# Substitutions in a minibinder against flagellar FliT

Target, the flagellar protein FliT from Oxalobacteraceae: MNGDEVIAIYESISRLTDEMLAAARAADWELLATLETQCGKHISNLRNCEESISLSDELRSRKVDIIKKILEDDRDIRNLTEPGLRKLSALIQSNQTEQKLLNTYGMGS

Starting binder, 76 residues: NALKEVVEKQKKFLLELAEIVVDELEEVAEKVDSDEIKKLIEALKAVMDSDEPVEGLRELQDLLEDAVDVLEDKFN

Predicted starting complex, target first:
Amino acid sequence: MNGDEVIAIYESISRLTDEMLAAARAADWELLATLETQCGKHISNLRNCEESISLSDELRSRKVDIIKKILEDDRDIRNLTEPGLRKLSALIQSNQTEQKLLNTYGMGS
Amino acid sequence: NALKEVVEKQKKFLLELAEIVVDELEEVAEKVDSDEIKKLIEALKAVMDSDEPVEGLRELQDLLEDAVDVLEDKFN
């Protein structure tokens, strides 16, 4: 893997975080989870390969710019997911209680 | 479920990104004698080693943004 290929992976991660942000804004949590899986594969590959690769100053500056964008997207995504997670956890807990009562009594009729 | 899975993956992703940023800071610290950079590295490593829950992720995010700003200044 060379320096240009390293940057291409960072760019792919940034494109995924853009898509993740759009999914979060649409409350499409299943799509968001799918995109997160793809993103995690890219960063795991990057960490495994980047250790042996020396980047030029130009590419290192570009890497830092891309990471900055990724962090901004990650923050925006987290701001959308945390309130939703609290609301969803409360609703799930309520639904689980309701479902548990229906199953326990078996009296649906 | 999907949302909880997302949050867990966000944590893992952010920790992996943090290790990349720390490696960059450590390389800069070898070439530039800067107390600011050394303090950032120490703070990042302390938060990364913490078993803290979601609130630790917010602190890590803030430190990472500061670290990236410092790197941007040093490379540009």
């Amino acid at each position: 893997m060379n320096g240009d290929e390293v940057i291409a992976i960072y760019e792919s991660i940034s494109r995924l975080t853009d898509e993740m942000l759009a999914a979060a804004r649409a409350a499409d949590w299943e799509l968001l989870a799918t995109l997160e899986t793809q993103c995690g594969k890219h960063i795991s590959n990057l960490r495994n390969c980047e250790e042996s690769i020396s980047l030029s100053d130009e590419l290192r500056s570009r890497k830092v710019d891309i990471i900055k964008k990724i962090l901004e997207d990650d923050r925006d995504i987290r701001n959308l997911t945390e309130p939703g997670l609290r609301k969803l956890s409360a609703l799930i807990q309520s639904n689980q209680t309701e479902q548990k009562l229906l199953n326990t009594y078996g009296m649906g009729s | 479920n999907a949302l909880k899975e997302v949050v867990e993956k966000q944590k893992k992703f952010l920790l992996e990104l943090a290790e990349i940023v720390v490696d960059e800071l450590e390389e800069v610290a070898e070439k530039v004698d800067s107390d600011e950079i050394k303090k950032l590295i120490e703070a990042l490593k302390a938060v990364m080693d913490s078993d803290e829950p979601v609130e630790g992720l917010r602190e890590l995010q803030d430190l990472l943004e500061d670290a990236v700003d410092v790197l941007e200044d040093k490379f540009n």

The site on FliT was helical. The binder's first helix ran from target Trp29 and Leu85 past Ile43 to Arg47, while its third lay along target Val64 and Leu71 and formed salt bridges with Lys68, Arg75 and Glu82. All structures and outcomes here were computed, and none was measured experimentally. Each mutant was compared with its parent, the best design up to that point.

## Tyrosine in place of Gln61

Binder Gln61 lay against target Arg75 and hydrogen-bonded to Arg78 and the Leu71 backbone. The tyrosine mutant was predicted to bind about as well as the parent and was not kept. Its ring reached the same residues and hydrogen-bonded to target Asp74, apparently an even exchange.

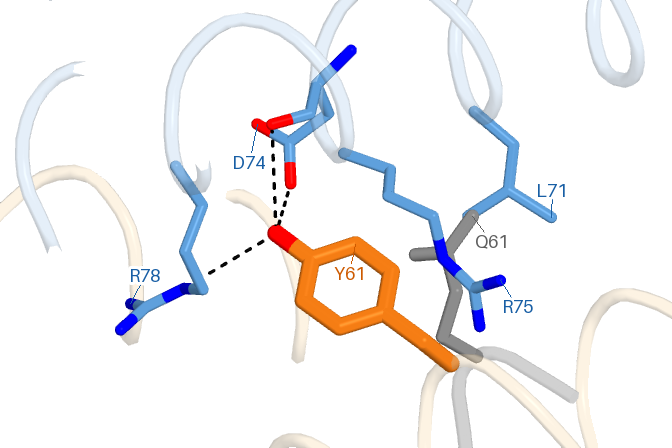
Tyrosine (orange) in place of Gln61 (gray), with target Leu71, Asp74, Arg75 and Arg78 in blue. The close-ups each come from a single predicted structure, whose polar contacts are dashed; a bond that most other predictions lack is treated as absent in the text.

## Asparagine in place of Ala2

Early in the binder's first helix, Ala2 touched target Trp29 and Glu30. Introducing asparagine raised predicted binding, and this mutant became the parent. Asn2 kept only the Trp29 contact, but binder Val6, Gln10 and Val54 now reached target Trp29, Thr81 and Glu82, respectively. The benefit may have come from a small change in how the binder sat.

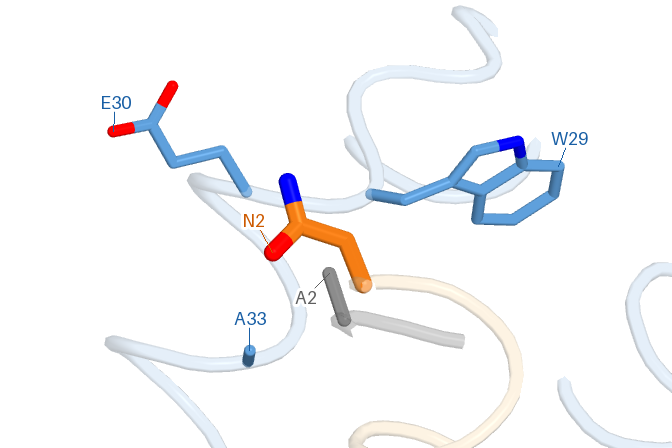
Asparagine in place of Ala2, with target Trp29, Glu30 and Ala33.

## Isoleucine in place of Val21

Binder Val21 only grazed target Ile67. With isoleucine there, the binder was expected to track the parent closely, and the parent stayed. The extra carbon made fuller contact with Ile67, perhaps offset by the third helix losing contacts with target Leu71 and Leu85.

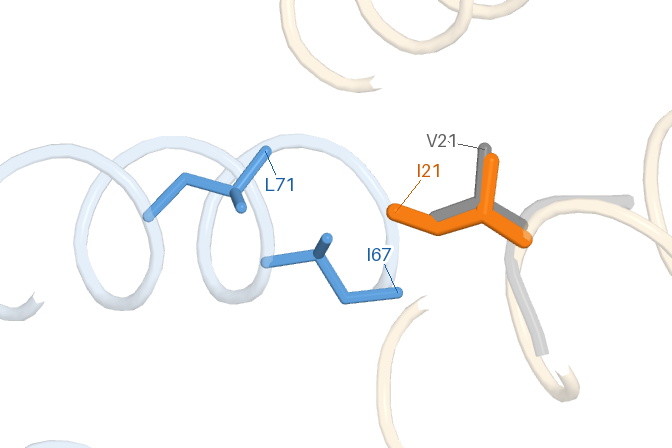
Isoleucine in place of Val21, with target Ile67 and Leu71.

## Isoleucines in place of Lys4 and Val21, methionine in place of Glu24

Binder Lys4 and Val21 brushed target Leu88 and Ile67, respectively. Glu24 formed salt bridges with target Arg60 and Lys63 but sat near the like-charged Glu50. Modelled binding improved after these substitutions, and all three were carried forward.

The isoleucines settled against Leu88 and Ile67, and Met24 stayed on target Lys63 without the repulsion or the salt bridges. Ile21 alone had made little difference, which pointed to the other substitutions or the combination, but none could be credited individually.

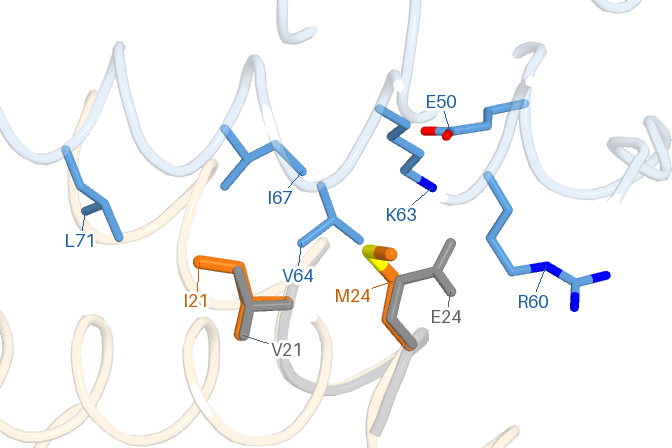
Methionine in place of Glu24 and isoleucine in place of Val21, with target Glu50, Arg60, Lys63 and Ile67.

## Phenylalanine in place of Ile20

Binder Ile20 rested on target Ile43 and Arg47. Following the substitution, the complex was predicted to be far less stable, so isoleucine stayed. Phenylalanine held Arg47 but lost Ile43, suggesting that a rigid ring fitted poorly where the smaller aliphatic chain had sat.

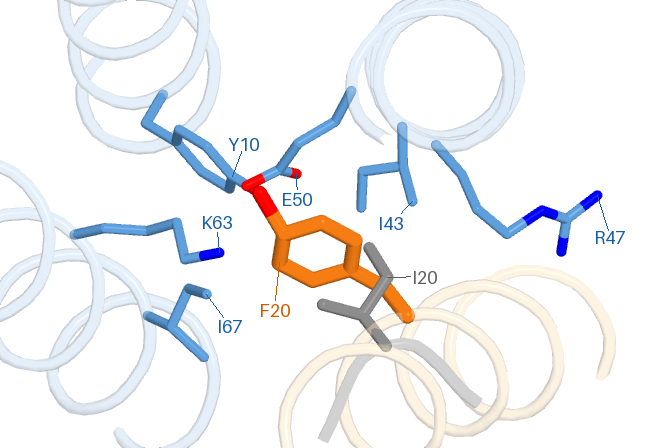
Phenylalanine in place of Ile20, with target Tyr10, Ile43 and Arg47.

## Asparagine in place of Asp62

Asp62, on the binder's third helix, had no lasting contact with the target. The asparagine mutant bound about equally in the prediction and was set aside. It too made no steady contact, which probably explained why removing the charge mattered little.

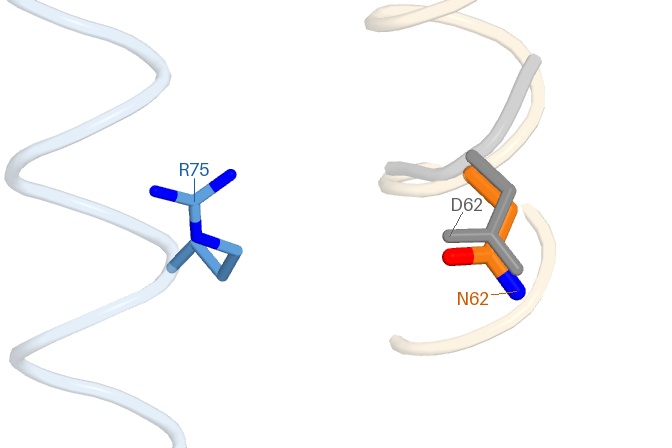
Asparagine in place of Asp62, with target Arg75.

## Lysine in place of Asn1, tyrosines in place of Leu3 and Leu14

Binder Asn1 had no steady partner, Leu3 sat among target Trp29, Thr81, Gly84 and Leu85, and Leu14 skimmed target Leu71, Asp74 and Arg78. Introducing the three substitutions lowered predicted binding sharply, and none was kept.

Lys1 remained free, Tyr3 hydrogen-bonded to Trp29 but left Thr81, and Tyr14 bonded to the Asp74 backbone. Binder Glu5 and Val6 lost target Ala33. Either ring might have displaced the first helix, though the effects could not be separated.

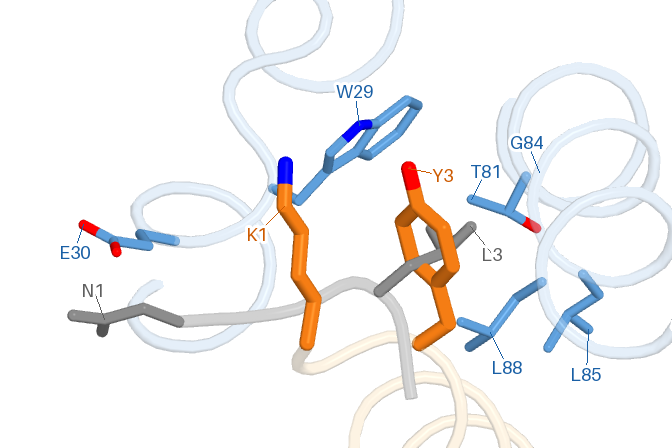
Tyrosine in place of Leu3 and lysine in place of Asn1, with target Trp29, Thr81, Gly84 and Leu85.

## Aspartate in place of Glu16

Binder Glu16 touched target Ile43 and hydrogen-bonded to Ser44. With aspartate included, the binder was expected to match the parent, which was retained. The shorter acid kept Ile43 and traded the hydrogen bond for a salt bridge to target Arg47, seemingly of similar value.

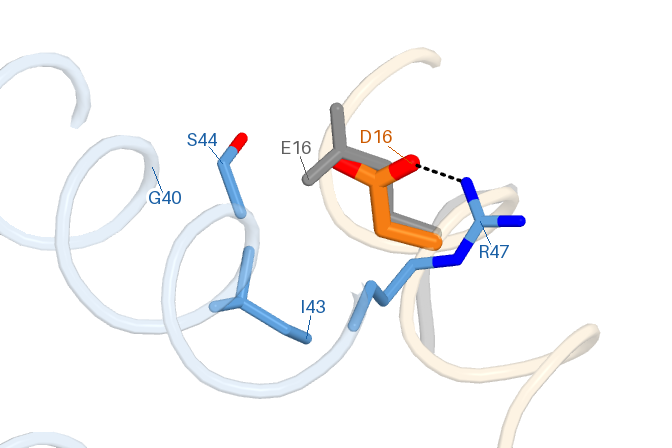
Aspartate in place of Glu16, with target Ile43, Ser44 and Arg47.

## Serine in place of Lys9, tyrosine in place of Leu14, phenylalanine in place of Ile21

Binder Lys9 lay across target Ala33 and Glu36 and hydrogen-bonded to Thr37. Leu14 was at the margin of the interface, and Ile21 met target Ile67. Computed binding deteriorated greatly after these changes, and the mutant was dropped.

Ser9 reached only Glu36, Tyr14 hydrogen-bonded to target Asp74, and Phe21 spanned target Ile67 and Leu71. Tyr14 had now appeared in two poor combinations, both loosening contact with Ala33, which made it a suspect without isolating it.

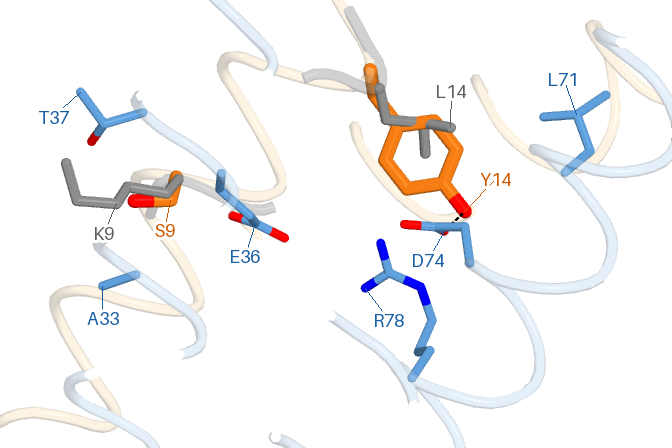
Serine in place of Lys9 and tyrosine in place of Leu14, with target Ala33, Glu36, Thr37 and Asp74.

## Asparagine in place of Lys9

Here binder Lys9, the partner of target Ala33, Glu36 and Thr37, was changed alone. The resulting complex was predicted to be about equally stable, and lysine stayed. Asn9 gave up Ala33 and Thr37 but hydrogen-bonded to Glu36, so a positive charge seemed dispensable here.

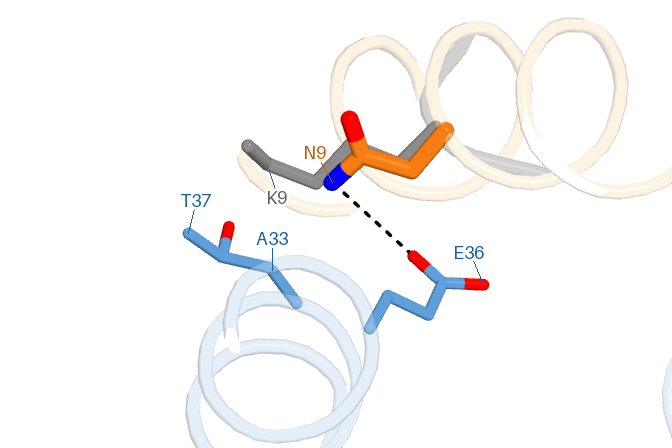
Asparagine in place of Lys9, with target Ala33, Glu36 and Thr37.

## Valine in place of Gln61

Binder Gln61 still linked the target's Leu71 backbone, Arg75 and Arg78. The valine mutant was predicted to bind worse and was discarded. Valine scarcely reached target Asp74 and Arg75 and lost the hydrogen bonds. Since tyrosine had been tolerated, the position probably needed reach and a polar tip.

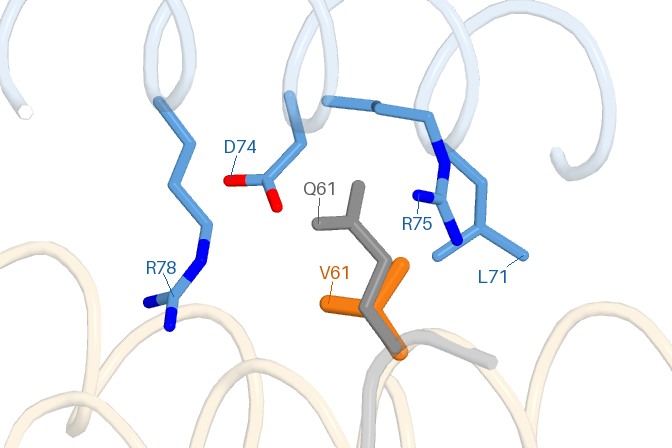
Valine in place of Gln61, with target Leu71, Asp74, Arg75 and Arg78.

## Valine in place of Ile21, glutamine in place of Glu72, tyrosine in place of Phe75

Binder Ile21 touched target Ile67, Glu72 paired with target Lys68 close to the acidic Asp65, and Phe75 covered target Arg60 and Val64. Introducing these substitutions left predicted binding intact, and the parent was unchanged.

Val21 drew back from Ile67, Gln72 touched Val64 and hydrogen-bonded to Asp65 and Lys68, and Tyr75 added target Ser61. Relief of the repulsion may have balanced the lost salt bridge.

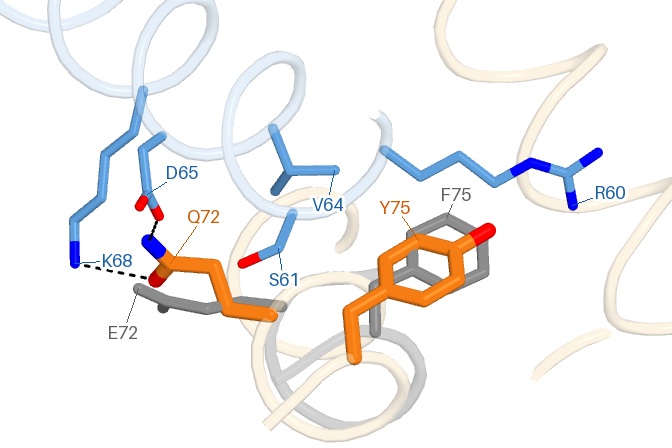
Glutamine in place of Glu72 and tyrosine in place of Phe75, with target Arg60, Val64, Asp65 and Lys68.

## Tryptophan in place of Leu14

Binder Leu14 made only glancing contact with target Leu71, Asp74 and Arg78. Carrying tryptophan, the binder was expected to underperform the parent, so leucine remained. The indole lay against Asp74 and Arg78 and hydrogen-bonded to Asp74, but binder Gln10 lost target Thr81, and Val54 lost target Glu82. As the tyrosine mutants had hinted, a large ring here probably disturbed more than it added.

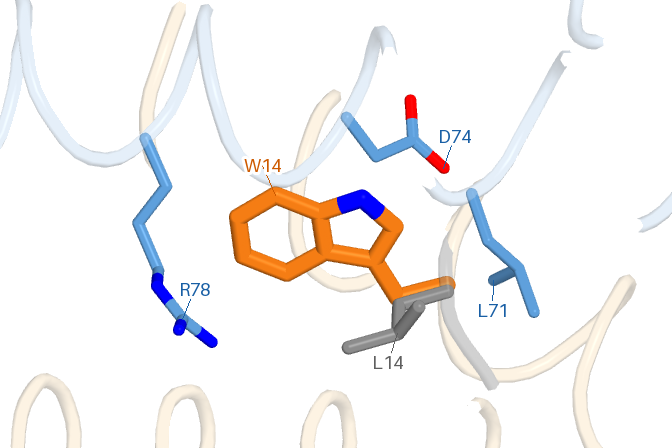
Tryptophan in place of Leu14, with target Leu71, Asp74 and Arg78.

## Lysine in place of Val6

Binder Val6 nestled against target Trp29, Leu32 and Ala33. Predicted binding deteriorated after the substitution, which was not kept. Lysine merely brushed Trp29, and binder Leu3 and Ile4 also lost contacts. A long, charged chain on this nonpolar patch probably unseated the start of the helix.

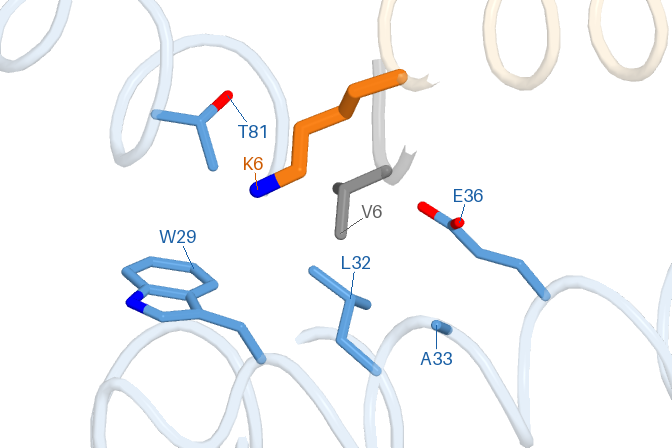
Lysine in place of Val6, with target Trp29, Leu32 and Ala33.

## Glycine in place of Asn76

The binder's C-terminal Asn76 hydrogen-bonded to target Ser61. With glycine there, the modelled complex was about as stable, and the parent stood. The hydrogen bond disappeared, suggesting that it had been worth little at a presumably mobile chain end.

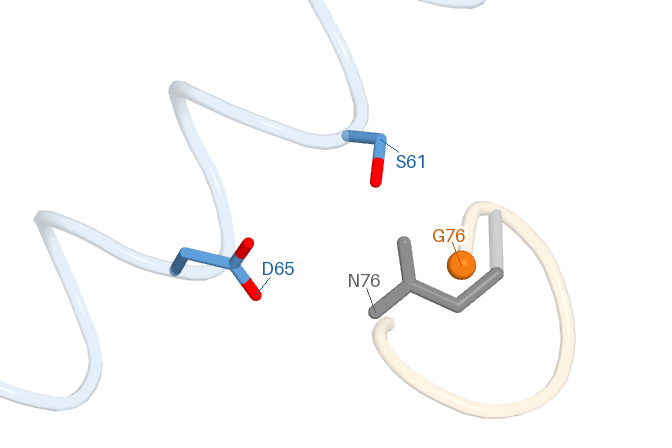
Glycine in place of Asn76, with target Ser61 and Asp65.

## Tyrosine in place of Gln10

Binder Gln10 hydrogen-bonded to target Thr81. The tyrosine mutant was predicted to bind far worse and was dropped. The ring left Thr81 for target Glu36 and Asp74, bonding to the latter's backbone, while neighbouring binder residues lost contacts with target Trp29 and Ala33. Its bulk may have levered the helix away from that patch.

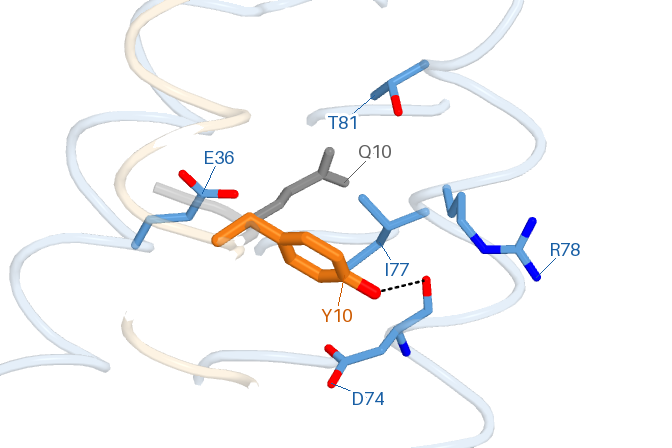
Tyrosine in place of Gln10, with target Glu36, Asp74 and Thr81.

## Tryptophan in place of Arg58

Binder Arg58 formed a salt bridge with target Glu82 and a hydrogen bond with Asn79. Introducing tryptophan left computed binding much the same, and arginine was retained. The indole spread over target Arg75, Arg78, Asn79 and Glu82, and that broader packing plausibly compensated for the polar bonds.

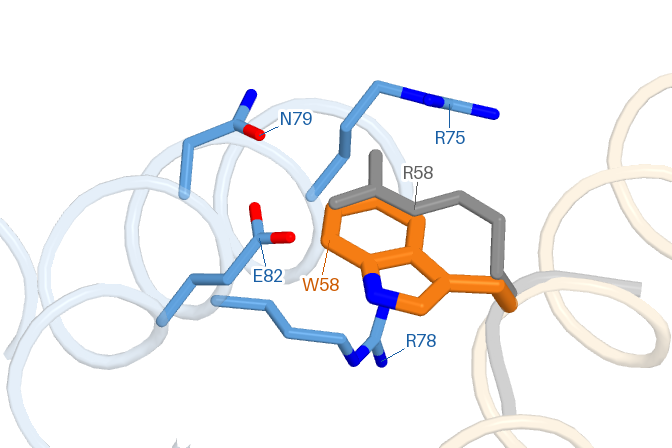
Tryptophan in place of Arg58, with target Arg75, Arg78, Asn79 and Glu82.

## Arginine in place of Leu17, tyrosine in place of Arg58, leucine in place of Phe75

Binder Leu17 sat against target Ile43 and Leu71, Arg58 engaged target Asn79 and Glu82, and Phe75 touched target Arg60 and Val64. With all three replaced, the binder was expected to fall behind the parent and was not carried forward.

Arg17 moved to target Ile70 and formed a salt bridge with Asp74, Tyr58 hydrogen-bonded to Asn79 and Glu82, and Leu75 lost Val64. Burying a charge at position 17 was a plausible cost, but it was never tested alone.

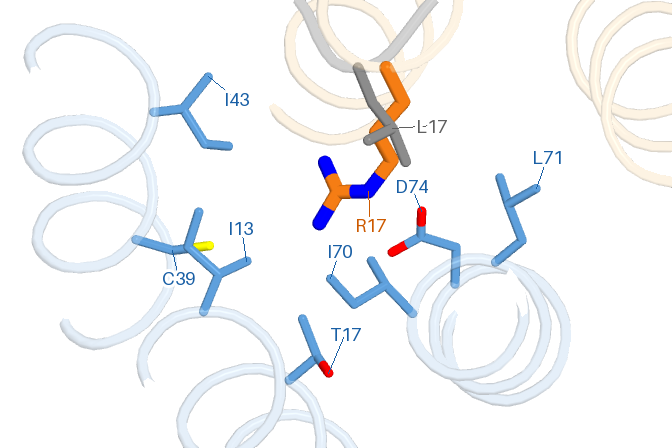
Arginine in place of Leu17, with target Ile43, Ile70, Leu71 and Asp74.

## Tyrosine in place of Phe13

Binder Phe13 lay among target Ile13, Cys39, Ile43 and Ile70. Predicted binding improved with the added hydroxyl, and the substitution was kept. The ring now met target Met20, Glu36, Cys39 and Asp74 and hydrogen-bonded to Asp74, while binder Ile20 shifted from target Ile43 to Tyr10. The likely advantage was reaching the acid from a position that already accommodated a ring.

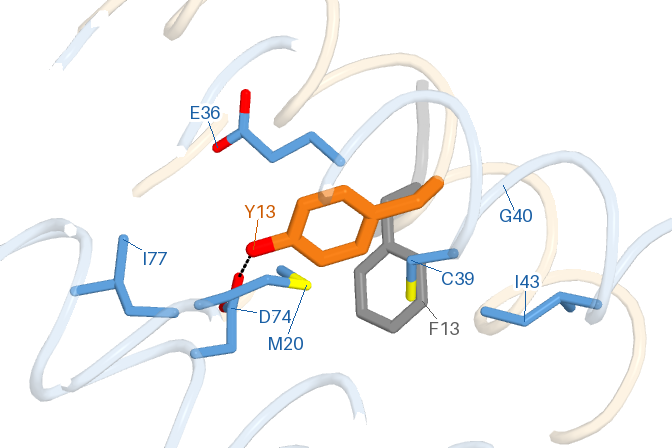
Tyrosine in place of Phe13, with target Met20, Glu36, Cys39 and Asp74.

## The final design and what FliT favored

The best design combined Asn2, Ile4, Tyr13, Ile21 and Met24. It was predicted to bind far better than the starting binder, through a confidently modelled interface.

Final sequence: NNLIEVVEKQKKYLLELAEIIVDMLEEVAEKVDSDEIKKLIEALKAVMDSDEPVEGLRELQDLLEDAVDVLEDKFN

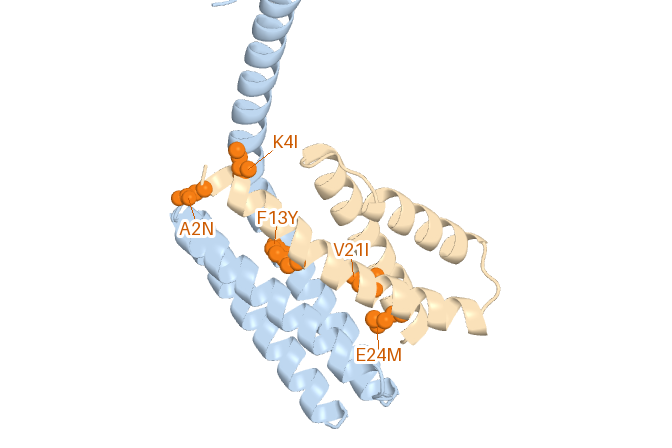
The final complex, with FliT pale blue, the binder pale orange and the substituted side chains as orange spheres.

Along the binder's first helix, the predictions favored aliphatic side chains: Leu3 and Val6 toward target Leu85 and Trp29, Leu17 toward target Ile67 and Leu71, and Ile20 toward target Tyr10 and Arg47. They preferred asparagine to alanine at position 2, and favored Ile4, Ile21 and Met24 as a set. In the middle of the helix they favored Gln10 bonded to target Thr81 and Tyr13 bonded to target Asp74. Reaching Asp74 was not sufficient in itself, since mutants at binder positions 10, 14, 17 and 61 did so without benefit.

On the third helix, the predictions favored a long, hydrogen-bonding side chain at position 61, facing target Arg75 and Arg78. Binder positions 9, 16, 58, 62 and 76 tolerated the single substitutions tried. The changes to avoid, on these predictions, were aromatic rings at 10, 14 and 20, lysine at 6, valine at 61 and, less certainly, arginine at 17.